# A helical minibinder at the terminal tryptophan of a lipopolysaccharide-assembly protein

A tryptophan ends the chain of the target, a bacterial lipopolysaccharide-assembly protein. It offers a broad indole ring for packing and backbone atoms for hydrogen bonds, and all three helices of an 84-residue minibinder meet it in the starting model. Every structure here is computed, and each verdict comes from a predicted score for the interface, with no affinity measured.

Target sequence: MKKSSIALFILIIVQSCSWYSFSGTSIAPDVKSITIDYIQNRAMRVNPSLSNTLTEALKDKYKKLTSLRLDPSNGDLFIEGDIVAYETTSLAVTAQEVASQNRLTITIKIKFTNNKYPKENFEKTYAQFMDYPSTSSLDQVEARLVDAIVEKLVEDVFNATVANW

Starting binder: PARILMMFAQLYAAASSEEARREVIELLETFLRTRARRDRVEEELERSEDSREELRLYEELSRINEESMRIRERFIRLQERILQ

The tryptophan, target Trp165, is initially surrounded by binder Ile4, Phe8, Phe31, Ile71, Arg72 and Phe75. Helices 1 and 3 also meet the target loop around Gly24. The earlier part of helix 3 lies across target strand residues Arg103 and Ala127 to Phe129, and its middle meets the target helix bearing Glu155 and Asp156. Each trial mutates the parent, meaning the best binder so far, and is judged against it.

## The strand surface and the tryptophan pocket

Trial 1 makes p.Tyr58Trp, and the ranking is essentially unchanged. From helix 3, the tyrosine rests against target Ala127, while the larger tryptophan also reaches Thr125 and Tyr126. Covering more of this strand brings no clear predicted gain, so the parent keeps Tyr58.

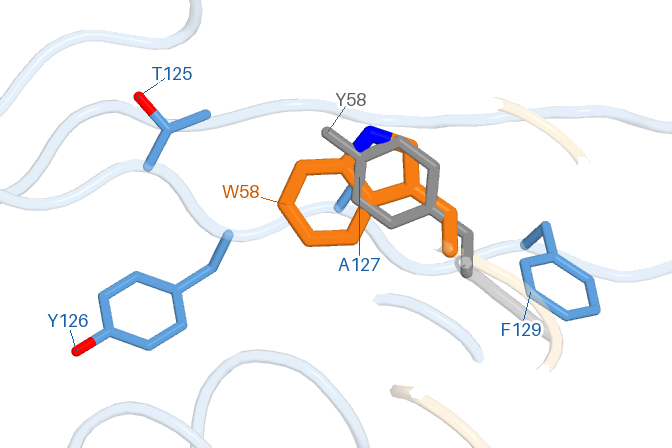
The p.Tyr58Trp site, with the old side chain in gray, the new one in orange, and target Thr125, Tyr126, Ala127 and Phe129 in blue. Here and below, any dashes link polar atoms that lie close in one sampled model; the text counts only contacts that most of the models share.

Trial 2, p.Phe8Ile, ranks better. Both side chains lean on target Trp165 from helix 1, and the mutant loses a hydrogen bond from binder Arg38 to that residue's backbone. The smaller, branched isoleucine may fit more comfortably beside the indole, though the contacts do not establish this. Ile8 is carried forward.

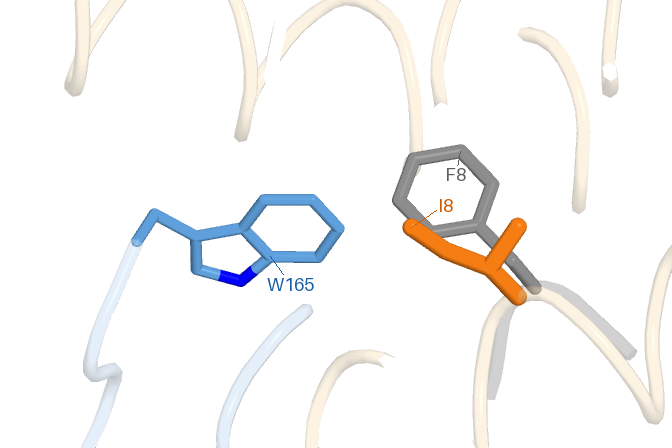
Binder p.Phe8Ile beside target Trp165.

Trial 3 combines p.Ile8Phe/p.Met69Asn and is strongly disfavored by the calculation. Position 8 still meets target Trp165, and position 69, on helix 3, still meets target Glu155. Binder Glu66 gains a salt bridge to target Lys152, while binder Met7 parts from target Thr25. Undoing the previous gain probably accounts for some of the drop, but the share due to the shorter, polar asparagine is not isolated.

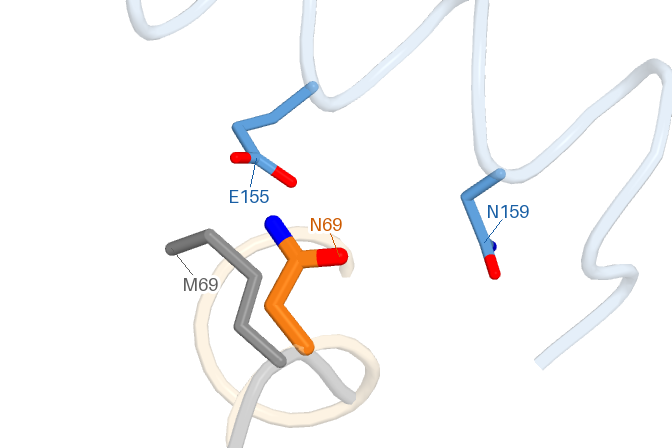
The p.Met69Asn mutation with target Glu155 and Asn159.

In trial 4, p.Ala13Met/p.Arg72Ala ranks far worse. On helix 1, Ala13 only grazes target Ile10 and Val14, whereas methionine settles against Ile10. On helix 3, Ala72 still touches target Trp165. Binder Met6 picks up target Tyr20, and binder Met69 loses target Glu155. Removing arginine's length and charge is a plausible cost, but either mutation could contribute.

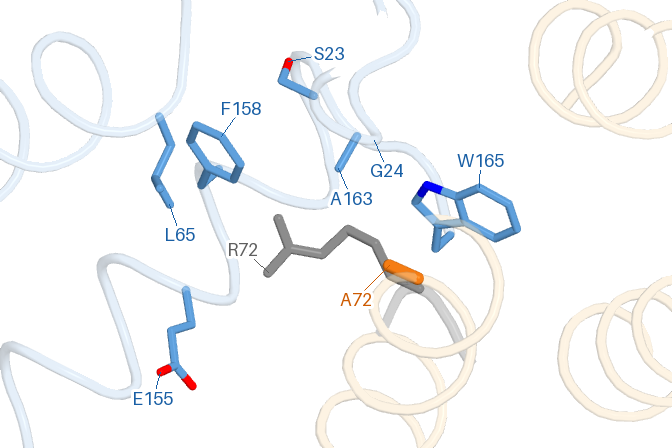
The p.Arg72Ala mutation among target Ser23, Gly24, Glu155, Phe158 and Trp165.

## The pocket rim and the Gly24 loop

Trial 5 introduces p.Arg35Gln, which is markedly inferior by the score. This helix 2 arginine hydrogen-bonds to the backbone of target Asn164 in the starting model, but only brushes that residue in the parent. Glutamine makes similarly faint contact with target Trp165. The lost positive charge may matter, although these contacts do not explain so large a drop.

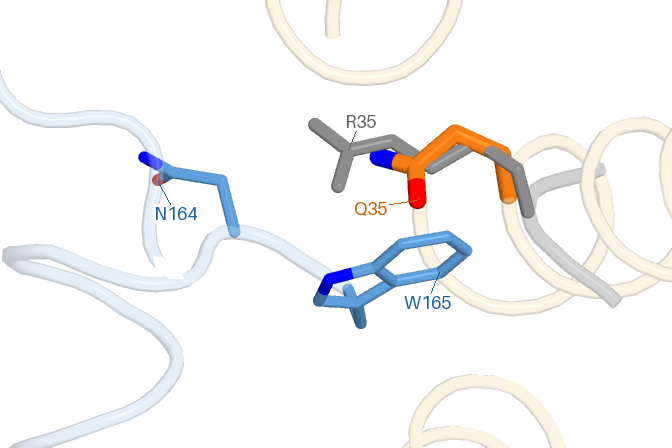
Binder p.Arg35Gln near target Asn164 and Trp165.

Trial 6, p.Arg72Leu, is expected to hurt considerably. Leucine keeps the contact with target Trp165 and adds Gly24, but binder Ile76 loses its own contact with that glycine. A salt bridge also appears between binder Glu66 and target Lys152. Since only position 72 is mutated, the result suggests that hydrophobic packing cannot stand in for arginine's reach and charged tip.

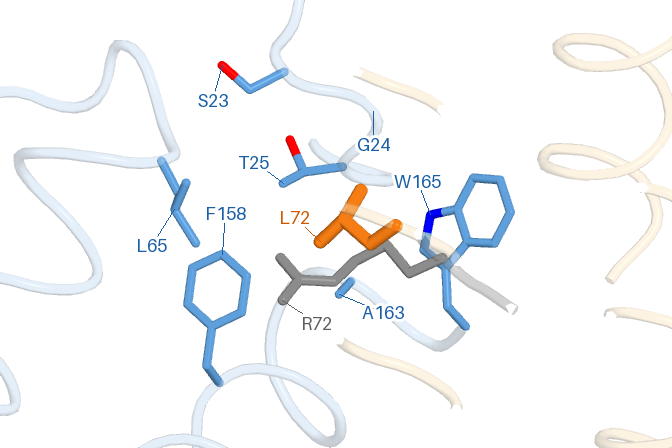
The p.Arg72Leu site with target Ser23, Gly24, Thr25 and Trp165.

With p.Arg3Tyr, trial 7 ranks worse. Near the start of helix 1, Arg3 lies against target Ser26, hydrogen-bonds to its backbone and forms a salt bridge with target Glu120. Tyrosine retains only the packing, and binder Met7 comes away from target Gly24 and Thr25. The arginine's polar links may help hold this end of the helix against the loop.

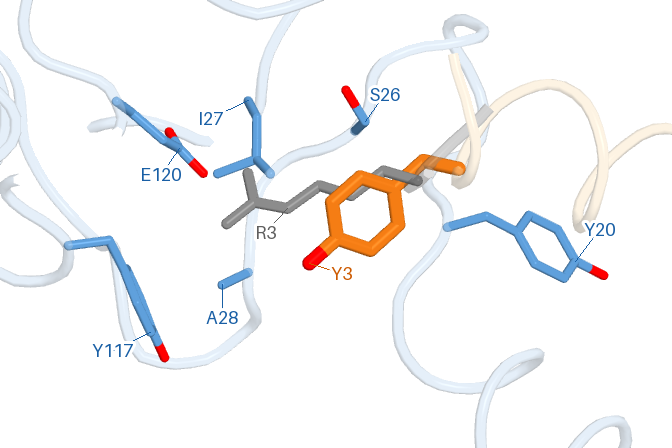
Binder p.Arg3Tyr with target Tyr20, Ser26, Tyr117 and Glu120.

## Helix 3 across the strands

Trial 8 makes p.Leu55Met, and the calculation favors it. Leucine sits at the fringe of the interface, just reaching target Arg103, and methionine lightly touches both Arg103 and Leu91 of the target. A longer, more flexible side chain may follow this surface better, though such light contacts are thin evidence. Met55 joins Ile8 in the parent.

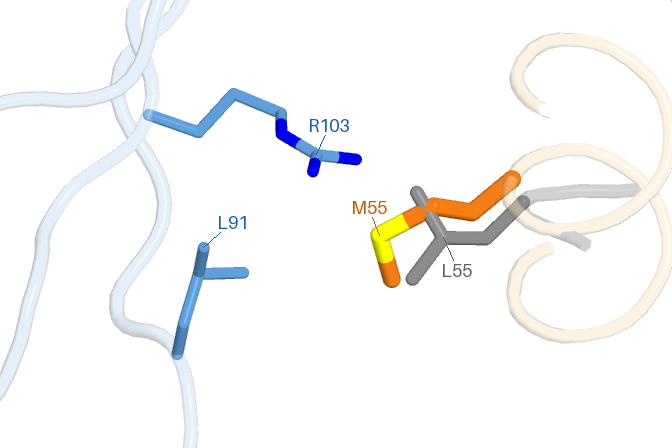
The p.Leu55Met mutation beside target Leu91 and Arg103.

Trial 9, p.Ser62Asn, is far inferior by the score. The serine hydrogen-bonds to target Gln128 and nestles against Phe129. Asparagine also bonds to Gln128 but gives up the Phe129 contact, so keeping a polar partner is not sufficient here.

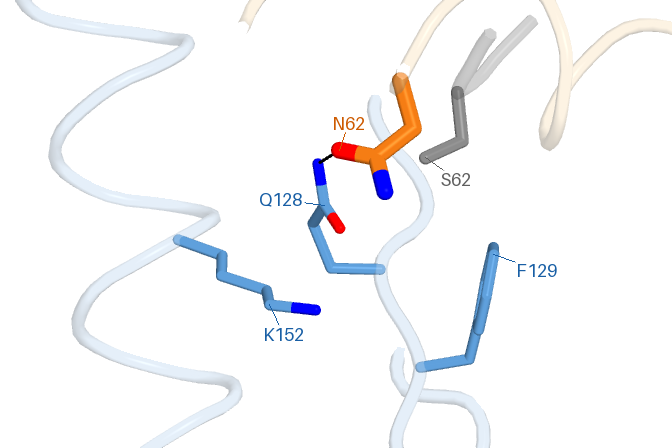
Binder p.Ser62Asn with target Gln128, Phe129 and Lys152.

Trial 10 places p.Ser62His at the same site and ranks much worse. Histidine hydrogen-bonds to target Gln128 and presses against both Gln128 and Phe129. Nearby, binder Tyr58 gains target Thr125, while binder Glu59 loses its packing against target Arg103. Loss of the Phe129 contact therefore cannot explain both results at position 62. A likelier common cause is size, with serine letting the helix sit close to the strand.

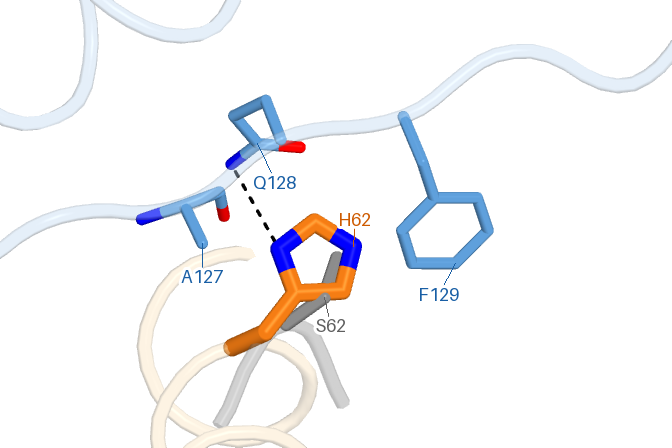
Binder p.Ser62His against target Ala127, Gln128 and Phe129.

## The walls around Trp165

In trial 11, p.Ile4Phe is heavily disfavored. The parent's Ile4, on helix 1, fits against target Asn164 and Trp165. The mutant cannot be placed reliably on the target, so its contacts are unknown. One possibility is that a rigid aromatic ring crowds the end of the target chain.

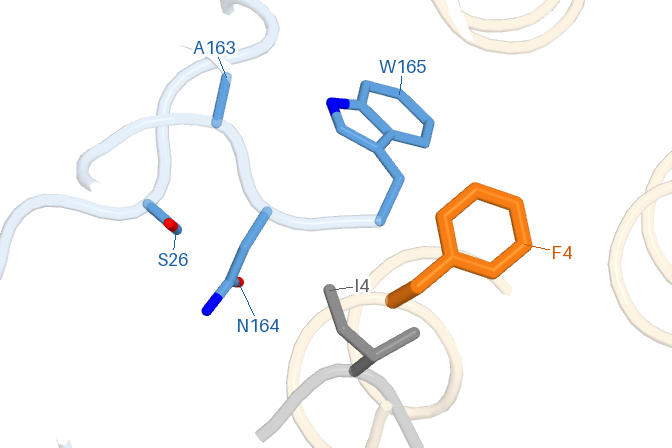
The p.Ile4Phe site with target Ser26, Ala163, Asn164 and Trp165.

Trial 12 pairs p.Tyr58Val/p.Phe75Leu, a combination expected to hurt badly. In the parent, Tyr58 covers target Ala127 and Phe75 flanks target Trp165, at widely separated points on helix 3. The prediction gives no trustworthy arrangement for the mutant complex. Shrinking both aromatic residues may remove support at both sites, but their effects cannot be separated.

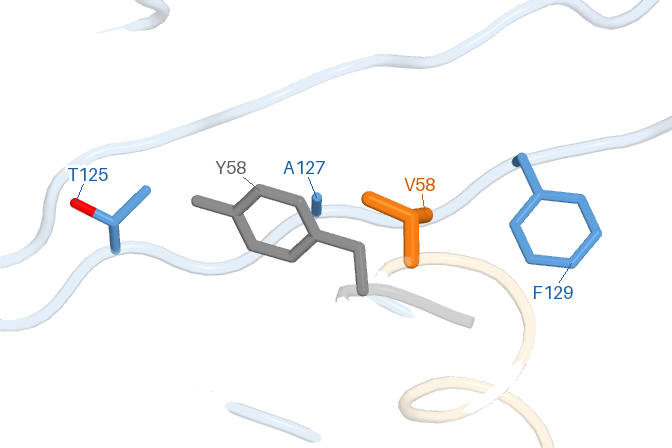
The p.Tyr58Val mutation with target Thr125, Ala127 and Phe129.

Trial 13, p.Met69Lys/p.Ile71Asn, is superior by the score. Both helix 3 positions keep their partners, with 69 against target Glu155 and 71 against target Trp165. Binder Leu27 now reaches the tryptophan too. Lysine brings a complementary charge near the glutamate, although no salt bridge is seen between them, and asparagine may let the pocket settle differently. Neither mutation can be credited alone, and both pass into the parent.

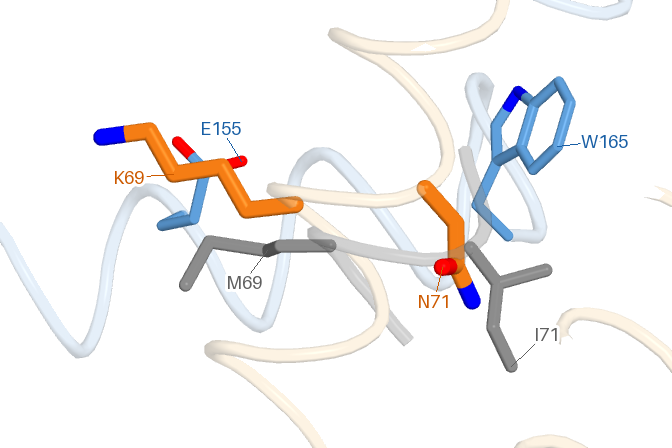
Binder p.Met69Lys/p.Ile71Asn with target Glu155 and Trp165.

Trial 14 makes p.Arg72Phe and ranks far worse. In this parent, Arg72 lies against target Gly24 and Trp165, hydrogen-bonds to the Ser23 backbone and forms a salt bridge with Glu155, despite the like charge of target Lys61 nearby. Phenylalanine preserves the packing but neither polar link, and binder Ser68 no longer packs against Trp165. As with leucine, the inference is that this site needs a polar, charged end as well as bulk.

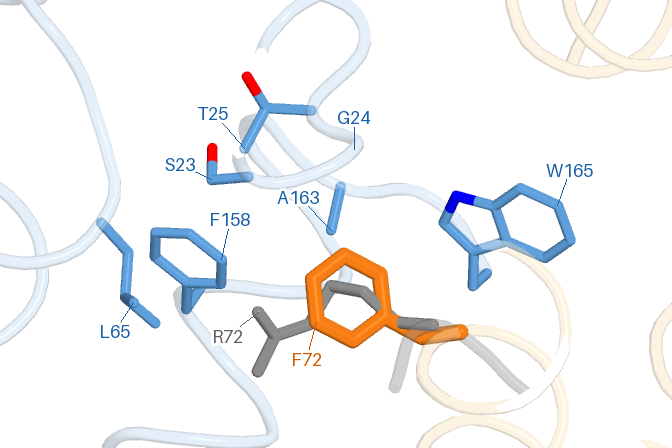
The p.Arg72Phe mutation among target Ser23, Gly24, Leu65, Phe158 and Trp165.

## The interface margins and helix 2

Trial 15, p.Glu54Gln, scores about level with the parent. Neither side chain makes a lasting contact with the target from this point on helix 3, which fits the indifference to removing the charge. Glu54 stays.

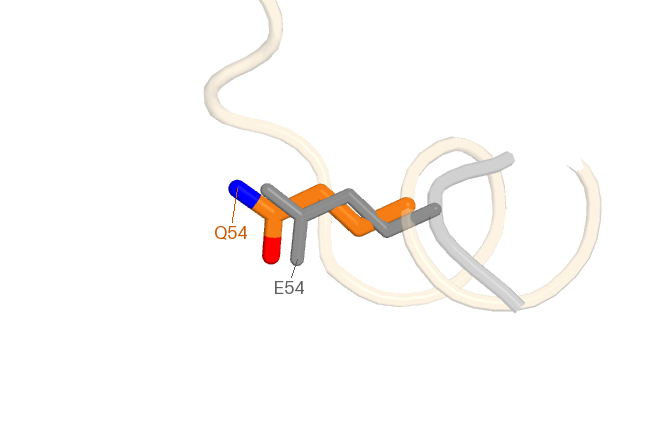
The p.Glu54Gln site, with no target residue close enough to draw.

Trial 16 reverses a charge on helix 2 with p.Arg38Asp, and the calculation strongly disfavors it. Arginine only skims target Asn159 and Trp165, whereas aspartate forms a salt bridge with target Lys124, and the binder shifts position. Binder Glu42 gains packing and a backbone hydrogen bond at target Thr125, and binder Met55 meets target Glu87. Meanwhile, binder Arg3 loses its packing against target Ser26, and binder Met7 leaves target Gly24 and Thr25. The new charge pair appears to draw the binder toward the strand at the expense of the loop.

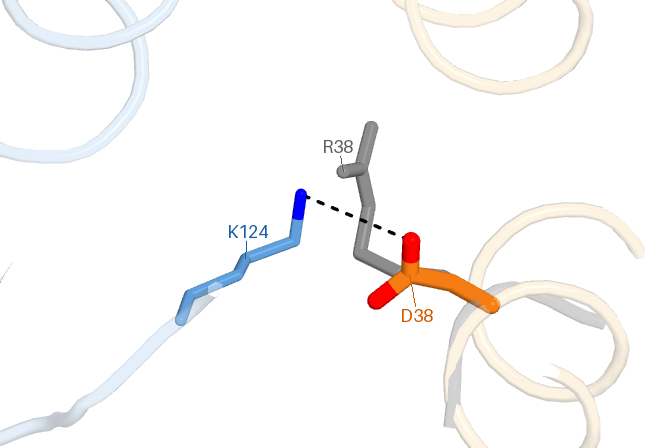
Binder p.Arg38Asp and target Lys124, with the old binder superposed on the new pose.

In trial 17, p.Ala9Leu makes no appreciable difference. Although it adjoins binder Ile8 on helix 1, position 9 has no consistent target contact as either residue. The added hydrophobic bulk seems to go unused and is not kept.

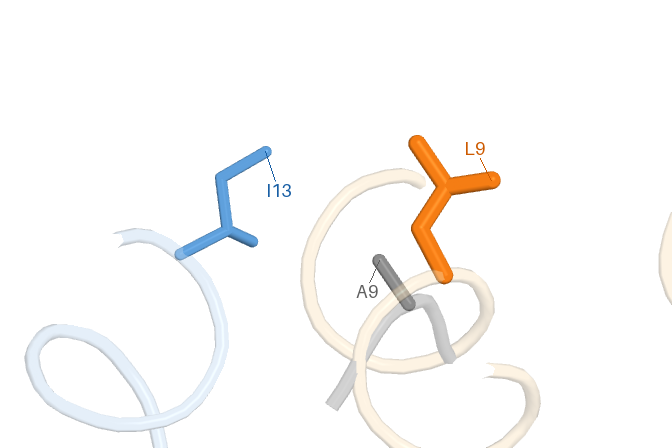
Binder p.Ala9Leu with target Ile13.

Trial 18, p.Phe31Tyr, is neutral by the score. Either ring lines the pocket for target Trp165 from helix 2. The hydroxyl appears to be tolerated without adding anything, and the parent retains Phe31.

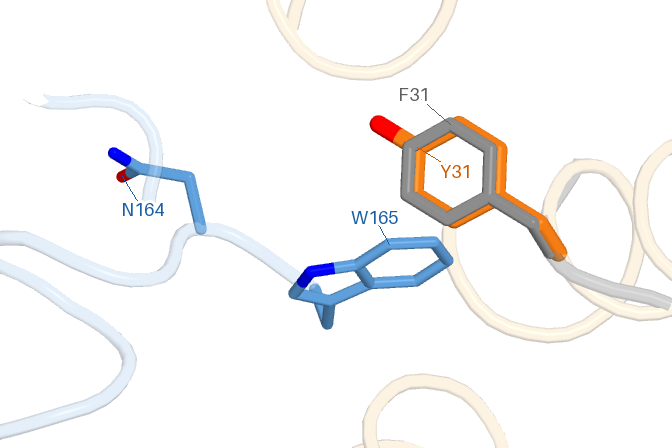
The p.Phe31Tyr mutation beside target Asn164 and Trp165.

## The whole interface

The best design is the one from trial 13, carrying p.Phe8Ile/p.Leu55Met/p.Met69Lys/p.Ile71Asn. It ranks far better than the starting binder, and its interface is predicted with confidence.

Final binder: PARILMMIAQLYAAASSEEARREVIELLETFLRTRARRDRVEEELERSEDSREEMRLYEELSRINEESKRNRERFIRLQERILQ

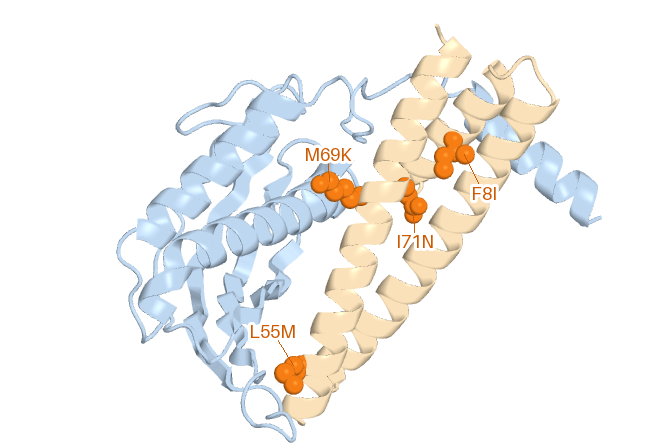
The final complex, with the target in pale blue, the binder in pale orange and the side chains that differ from the start as orange spheres.

The predictions favor a closely fitted pocket around target Trp165. Isoleucine is preferred to phenylalanine at binder positions 4 and 8, while position 31 accepts phenylalanine or tyrosine. Binder Leu27, Ser68, Asn71 and Phe75 also line the pocket, with Asn71 favored in combination with Lys69 beside target Glu155. Binder position 72 is best served by arginine, which links the tryptophan, the Ser23 backbone and Glu155 of the target.

On the target loop, the models favor keeping binder Arg3, with Met7 lying alongside. On the strands, they favor a small hydrogen-bonding serine at binder position 62 and methionine at 55, and accept tyrosine or tryptophan at 58. The best model also retains salt bridges from binder Glu42 and Glu59 to target Lys124 and Arg103, respectively, and a hydrogen bond from binder Asn65 to target Asp156.

The calculations argue against extra bulk at binder positions 4 and 62, hydrophobic replacements for Arg72, glutamine at 35 and a negative charge at 38. They are indifferent to the mutations tried at 9 and 54, and they give no reason to pursue a new contact that costs the binder its predicted hold on the target loop.